Changes to a minibinder against a bacterial MaoC/PaaZ domain protein

Target, a MaoC/PaaZ C-terminal domain-containing protein: MAELTVGPISRETLQEFASASGDPNPIHVDPAAARAAGMDDVIVHGMFSMAQLGRLLTKSFSQEAIRSFRVSFVAPVPVGAALTCRGRVVDDTKVVLTAALPDGTTVARGEALIDTQEGTRRNRVREG

Starting binder: MEYTVNIKLRYDGGKVILRIENENTGKIVKFKPSSKDKELDILFLNVSPAIFSKEGFSIFEDIL

The two are predicted to dock like this:
């Protein structure tokens, strides 16, 4: 599968995502709130990282082929970080996904179940 | 601590129905994204709390 690199993720991006998502948690936009919660600075939304793994999937598979999408959030993403999203097809129906920081720290893990007929058709005609 | 969300998608006649489960809390929401939605960007833009009711946002409340 293709690799997807995102960022560095700016404070402006976090403000825009907070507005678009409606996530009210101030740890993503207010440094004082983030520090009160034990972080050094604001952190990127888990939903943002999940969205990037979703974008990676649709580079290889049509939306109609994706039957499930499961994401575990395992470490915070600091503001200013870049994310590298990778996917590997395990068998005809399963994709394993990771999002990682530049130092190799995994911040999110995912898996997707793909409809073999839809996924196979999309994969053979996928734009490169 | 690890937090996990599981999204199941069903497609019927060009219409998508989502079942979103927070596996840590057991909360489940089912909904249908709006017609202005895009492919999988739609999946994440349209499952945003602004598209969800307040109930839908509670799925992500404990996820940072």
């Amino acid at each position: 599968m293709a690799e997807l690199t995102v960022g560095p993720i700016s404070r402006e991006t976090l403000q825009e995502f907070a507005s678009a998502s409606g996530d009210p948690n101030p740890i993503h936009v207010d440094p004082a709130a983030a520090r009160a919660a034990g972080m050094d600075d604001v952190i990127v939304h888990g939903m943002f990282s999940m969205a990037q793994l979703g974008r990676l999937l649709t580079k290889s598979f049509s939306q109609e082929a994706i039957r499930s999408f499961r994401v575990s959030f395992v470490a915070p993403v600091p503001v200013g970080a870049a994310l590298t999203c990778r996917g590997r097809v395990v068998d005809d129906t399963k994709v394993v996904l990771t999002a990682a920081l530049p130092d190799g720290t995994t911040v999110a893990r995912g898996e997707a179940l793909i409809d073999t007929q839809e996924g196979t058709r999309r994969n053979r005609v996928r734009e490169g | 601590m690890e937090y996990t969300v599981n999204i199941k998608l069903r497609y019927d006649g060009g219409k998508v129905i989502l079942r979103i489960e927070n596996e840590n809390t057991g909360k489940i929401v089912k909904f249908k994204p709006s017609s202005k939605d895009k492919e999988l960007d739609i999946l994440f833009l349209n499952v945003s709390p602004a598209i969800f009711s307040k109930e839908g946002f509670s799925i992500f409340e404990d996820i940072l």

The site spans a target strand (R67 to F73), helical residues including S21, M50, G54 and Q63, and nearby loops. The binder's first strand pairs with the target strand, while its helix and tail lie alongside. All structures and effects on binding here are predicted, not measured. Each step starts from the working design, the best so far. Residues are the binder's unless labelled as the target's.

Step 1. L40→F/F60→L/L64→Q lowers computed binding. L64 packs on target I27 and I43 and forms a backbone hydrogen bond with target G46; polar Q64 keeps none of this, which may loosen the tail. F40 meets target Q63 instead of G54, and position 60 has no steady contact either way. The start remains the working design.

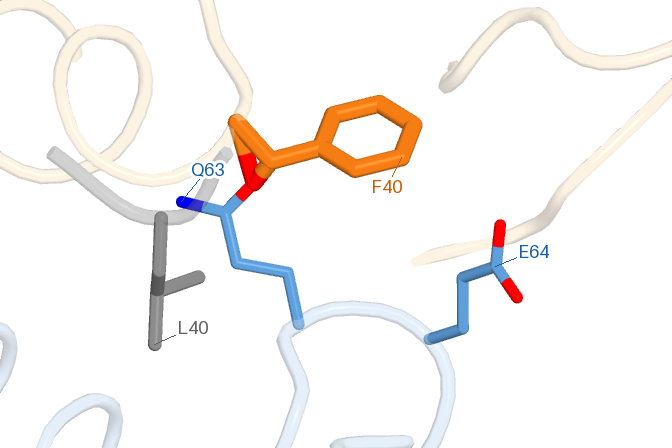
L40→F near target Q63 and E64, with the old side chain gray, the new one orange and target residues blue. Throughout, dashed lines are the polar contacts of just the one model drawn; the text follows the consensus of the predictions, so the two can differ.

Step 2. With S48→A/F60→Y, computed binding goes down. Alanine lacks the hydroxyl of helix residue S48, and both the hydrogen bond to the backbone of target A20 and the packing on target S21 disappear. Y60 finds target M39, I43 and P76, but F57, I63 and L64 lose contacts. Neither change is kept.

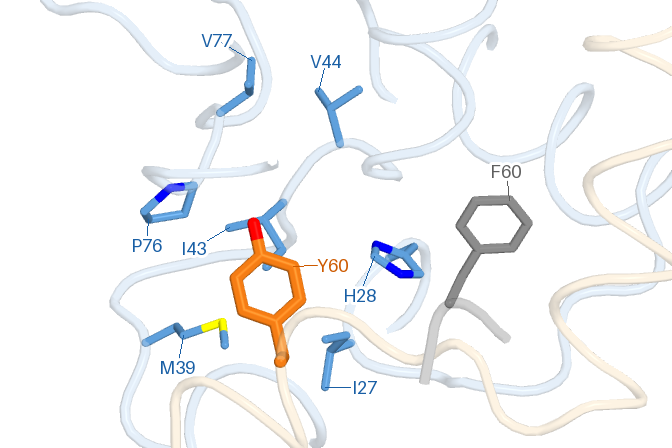
F60→Y with target residues including M39, I43 and P76.

Step 3. L9→Y/E23→D/A50→G sends computed binding sharply down, leaving no reliable placement. Strand residue L9 normally lies against target R67 and S68, and loop residue E23 forms a salt bridge with target R70. A shorter aspartate may not reach, while glycine may weaken the helix. The set is dropped.

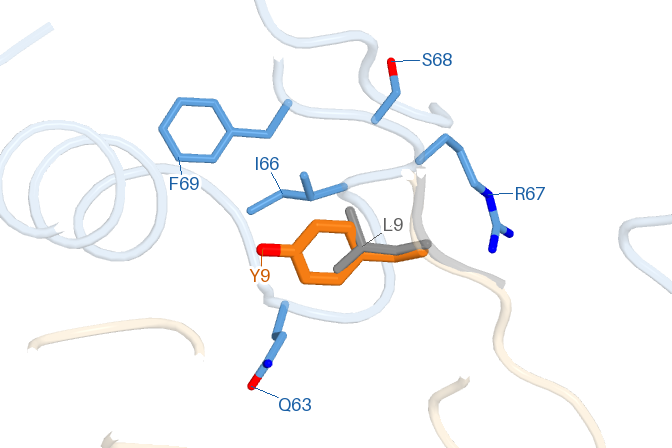
L9→Y beside target Q63 and I66 to F69.

Step 4. T4→Y/L9→K also brings a steep fall in computed binding, and the binder's position becomes uncertain. Tyrosine replaces a strand-favoring threonine that hydrogen-bonds to target S72, and lysine puts positive charge near target R67. Either could disturb the strand pairing, and both are discarded.

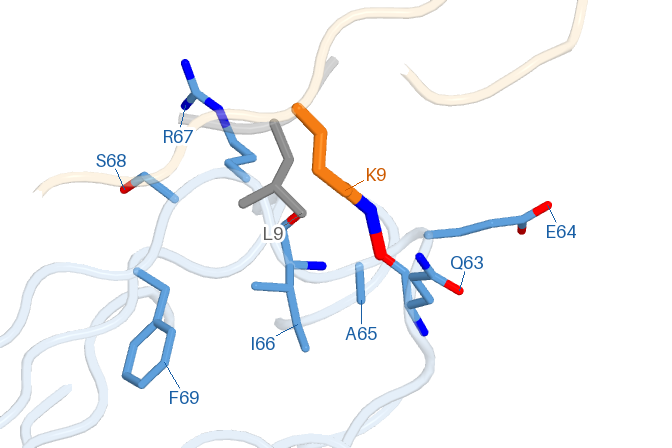
L9→K beside target Q63 to F69.

Step 5. After K8→E/D41→E/F57→S, computed binding is far lower and no dependable complex emerges. In the working design, K8 only grazes the target, D41 rests on target R55, and F57 on target P24. Losing that ring may matter, but the contacts do not single out a cause. Nothing is retained.

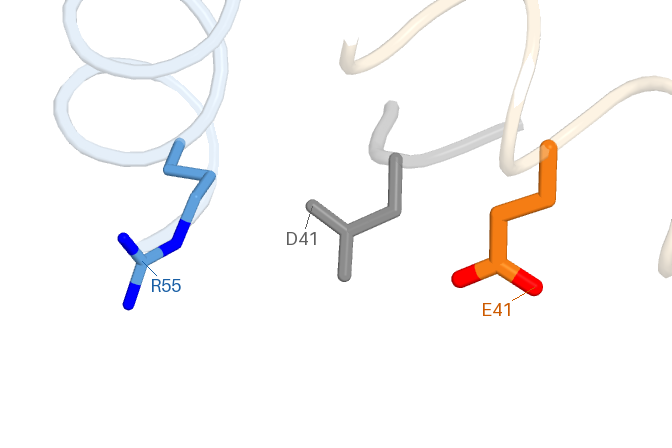
D41→E with target R55.

Step 6. E39→D/L40→D/D41→F leaves computed binding about level. D39 and D40 make no steady contact, and the helix lets go of target G54, R55, A51 and S21. F41 now meets target Q63 and I42 meets target T58, perhaps compensating. The working design stands.

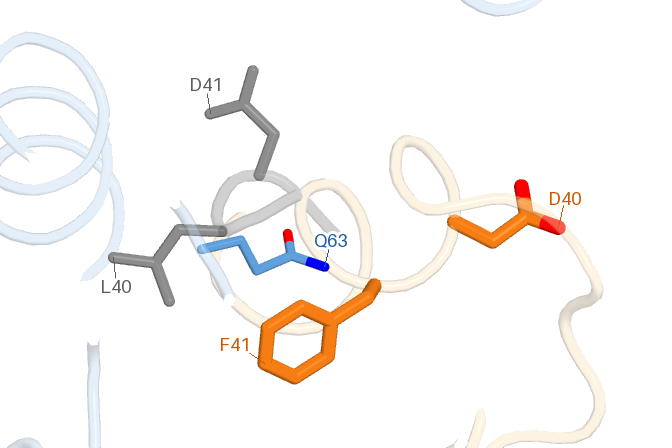
L40→D and D41→F near target Q63.

Step 7. Computed binding holds steady under E39→F/I63→V. F39 packs on target Q63, which E39 only brushes, and the smaller V63 still reaches target F73. F44 gains target R55 while S48 loses its packing on target S21, seemingly an even trade. These changes are not adopted.

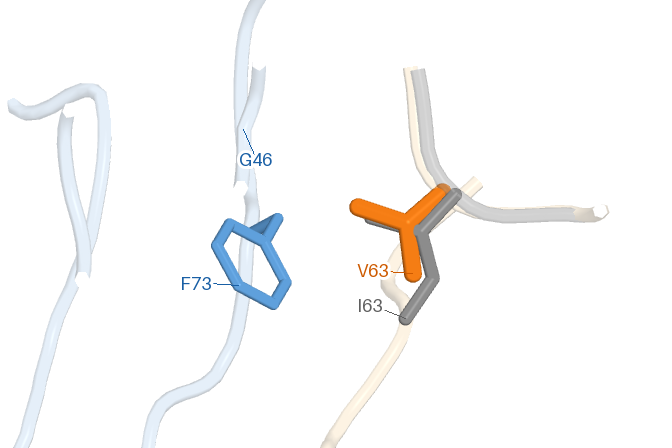
I63→V with target G46 and F73.

Step 8. L9→F/Y11→W/L64→I raises computed binding. F9 keeps the backbone hydrogen bond to target R67 and extends its packing to target I66 and F69. W11 retains the old contacts with target Q63 and E64, adding packing on the former and a hydrogen bond to the backbone of target I66. I64 behaves like L64. The larger rings probably fill this end of the site better, although no change is isolated. This becomes the working design.

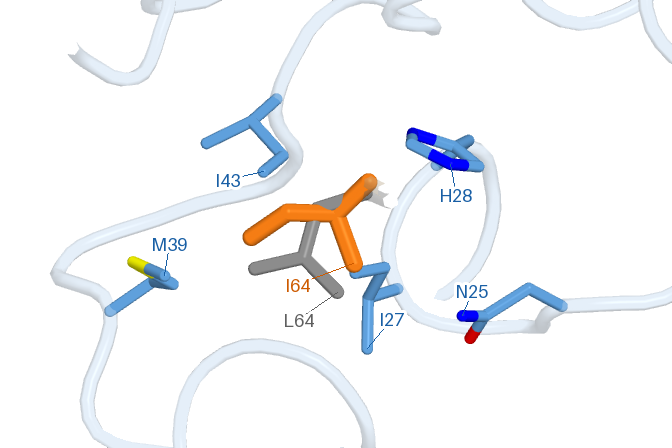
L64→I among target N25, I27, H28, M39 and I43.

Step 9. With E23→R/I64→F, computed binding drops steeply. The salt bridge to target R70 gives way to two nearby positive charges, which likely repel. In the tail, bulky F64 keeps target I43 but loses target I27 and the backbone bond to target G46. Both changes are dropped.

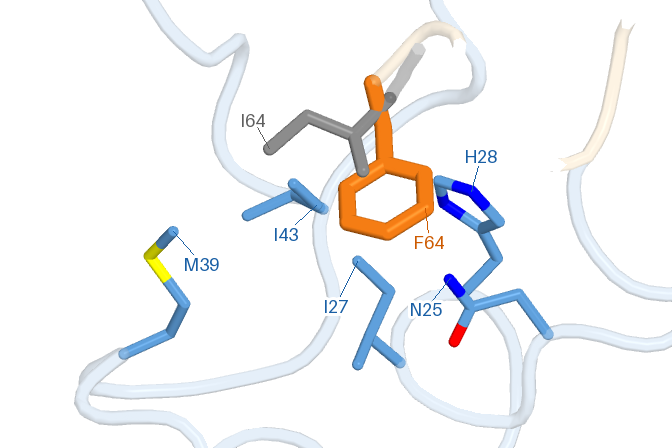
I64→F among target N25, I27, H28, M39 and I43.

Step 10. L40→F/F44→L moves computed binding up. In the working design, L40 packs on target I66 and F44 on target F69. Now F40 spreads across target G54, T58, Q63, I66 and F69, and its backbone bonds to target Q63. L44 keeps target F69 and adds target M50, while I63 and I64 lose packing. F40 made no such fit in step 1, so it may depend on the smaller L44 or the new strand residues. Both changes are carried forward.

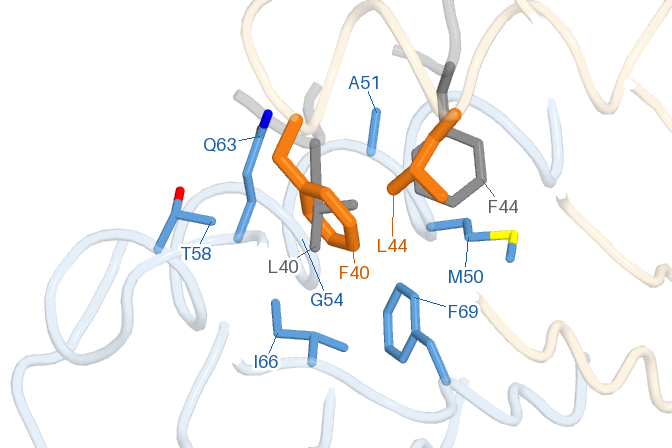
L40→F and F44→L with target residues including M50, G54, I66 and F69.

Step 11. K36→Y/F40→E/E61→M cuts computed binding heavily, with no trustworthy placement. It removes K36's salt bridge to target E64, alters a residue whose backbone bonds to target N25, and puts charge where the F40 ring sits. That charge may be costly, though D40 was tolerated in step 6, with F41 beside it. The working design stays.

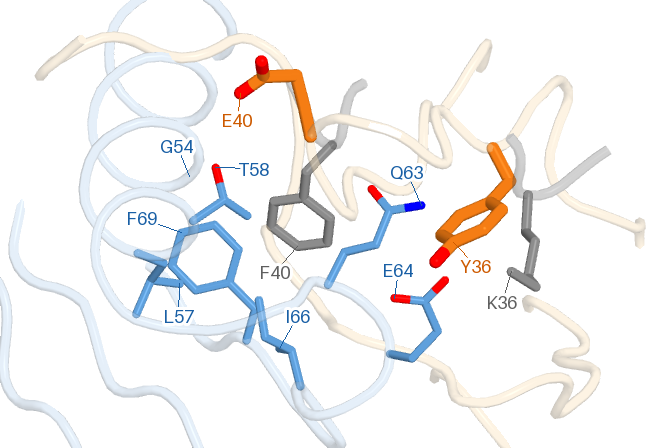
F40→E and K36→Y with target residues including Q63, E64, I66 and F69.

Step 12. Computed binding plunges with Y3→V/F60→Y/E61→L, and the model cannot settle on a complex. Y3 pairs with target F73 through its backbone, and F60 now packs on that same residue. A smaller residue at 3 or an added hydroxyl at 60 may upset this region. None is kept.

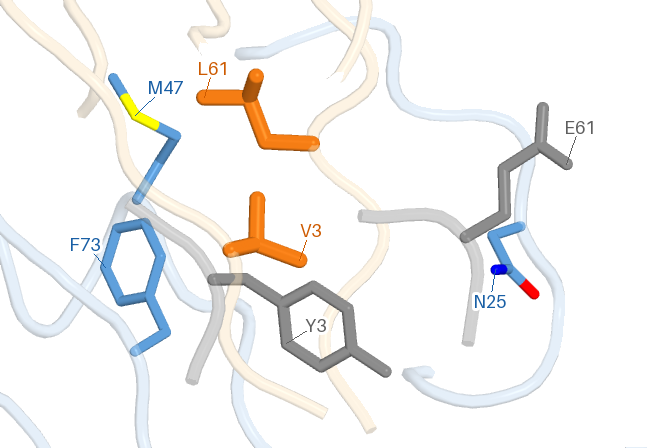
Y3→V and E61→L with target N25, M47 and F73.

Step 13. E2→L/L45→S/S48→V takes computed binding down. L2 keeps target V74 but cannot form E2's salt bridge with target R109. L45 packs on target F17 and A20, whereas small, polar S45 only skims the surface, and V48 trades target S21 for M47. F40 and D41 also lose contacts, suggesting a less well seated helix. The set is discarded.

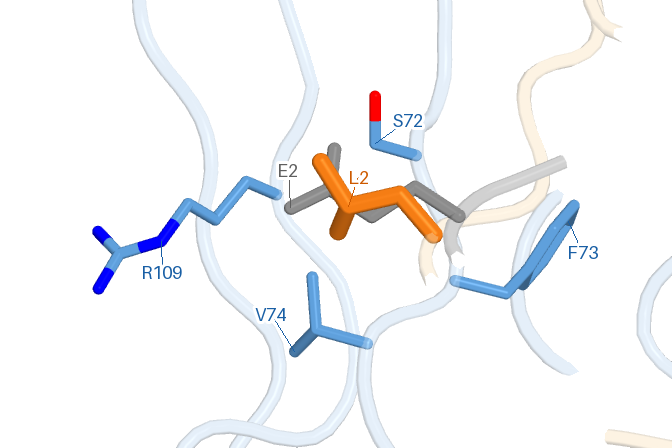
E2→L with target S72, F73, V74 and R109.

Step 14. Under L43→K/V47→P, computed binding falls a long way and the binder shifts. K43 gains only a glancing touch on target T58, P47 loses valine's packing on target M47, and F40 leaves target G54 and T58. Proline cannot donate a backbone hydrogen bond and plausibly distorts the helix. Neither change stays.

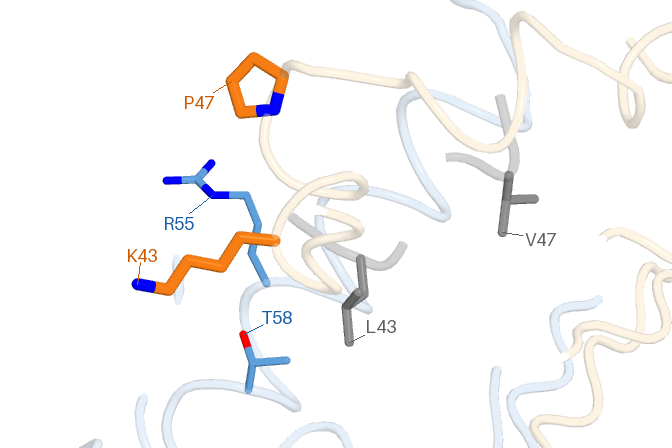
V47→P and L43→K with target R55 and T58.

Step 15. K36→Y/D62→Y/I63→A drives computed binding far down, leaving the complex uncertain. K36 normally bonds to target Q63 and E64, but D62 and I63 hardly reach the target. These contacts do not clearly explain so large a loss. The working design is unchanged.

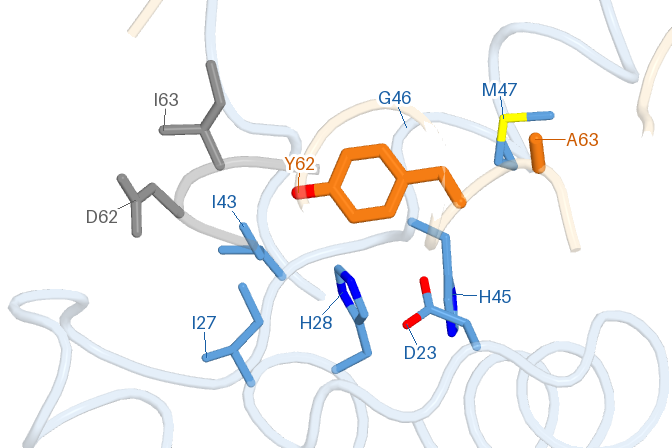
D62→Y and I63→A with target residues including I27, I43 and M47.

Step 16. With E2→M/K36→I/P49→K, computed binding goes up. P49 only brushes target S21, whereas K49 packs on target S21 and G22 and hydrogen-bonds to the backbones of target S19 and S21. M2 adds target S72 to its V74 contact. I36 makes little contact, and D37 now supplies a backbone bond to target Q63. The salt bridges to target R109 and E64 are gone, so the new contacts, perhaps helped by removing a helix proline, appear to outweigh them. All three changes are kept.

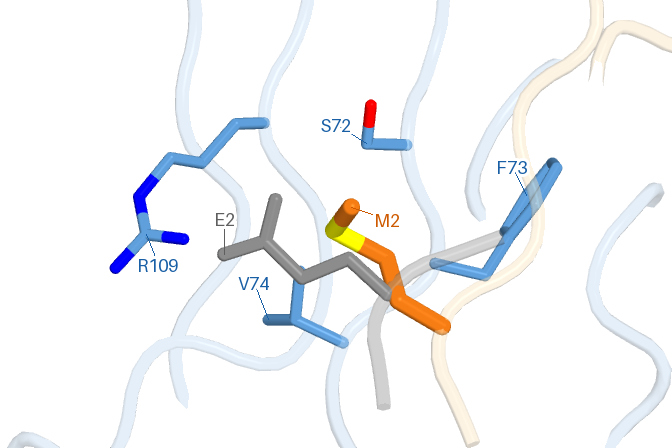
E2→M with target S72, F73, V74 and R109.

Step 16 gives the best design overall, with a confidently predicted interface and computed binding far above the start.

Final binder: MMYTVNIKFRWDGGKVILRIENENTGKIVKFKPSSIDKEFDILLLNVSKAIFSKEGFSIFEDII

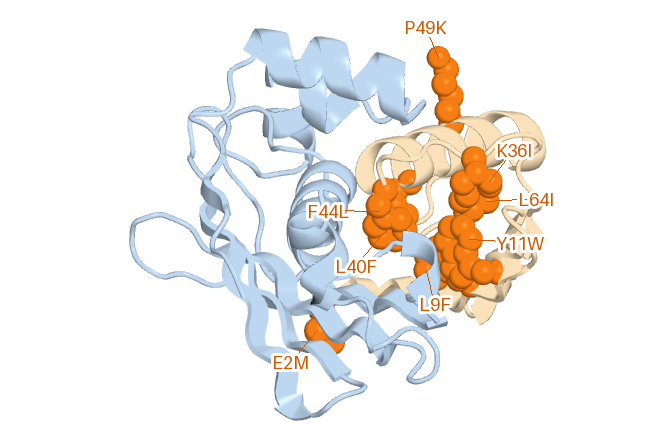
The final complex, with the target pale blue, the binder pale orange and side chains that differ from the start as orange spheres.

For this target, the predictions favor a strand that pairs through binder positions 3, 5, 7 and 9 with target F73, V71, F69 and R67, with T4 bonding to target S72 and E23 facing target R70. They favor aromatic F9 and W11 around target Q63 to F69, and a nonpolar helix face: F40 with the smaller L44 near target F69, and L45 on target F17. Polar S48 and K49 suit the exposed backbone around target S21, while F52 covers target P24 and F60 meets target M47, M50 and F73. The salt bridges from positions 2 and 36 appear dispensable.

The predictions disfavor positive charge at 23, tyrosine or lysine at 9, tyrosine at 36 or 60, serine at 45, proline at 47, and glutamine or phenylalanine at 64. Every change came with others, so these preferences are inferred from combinations.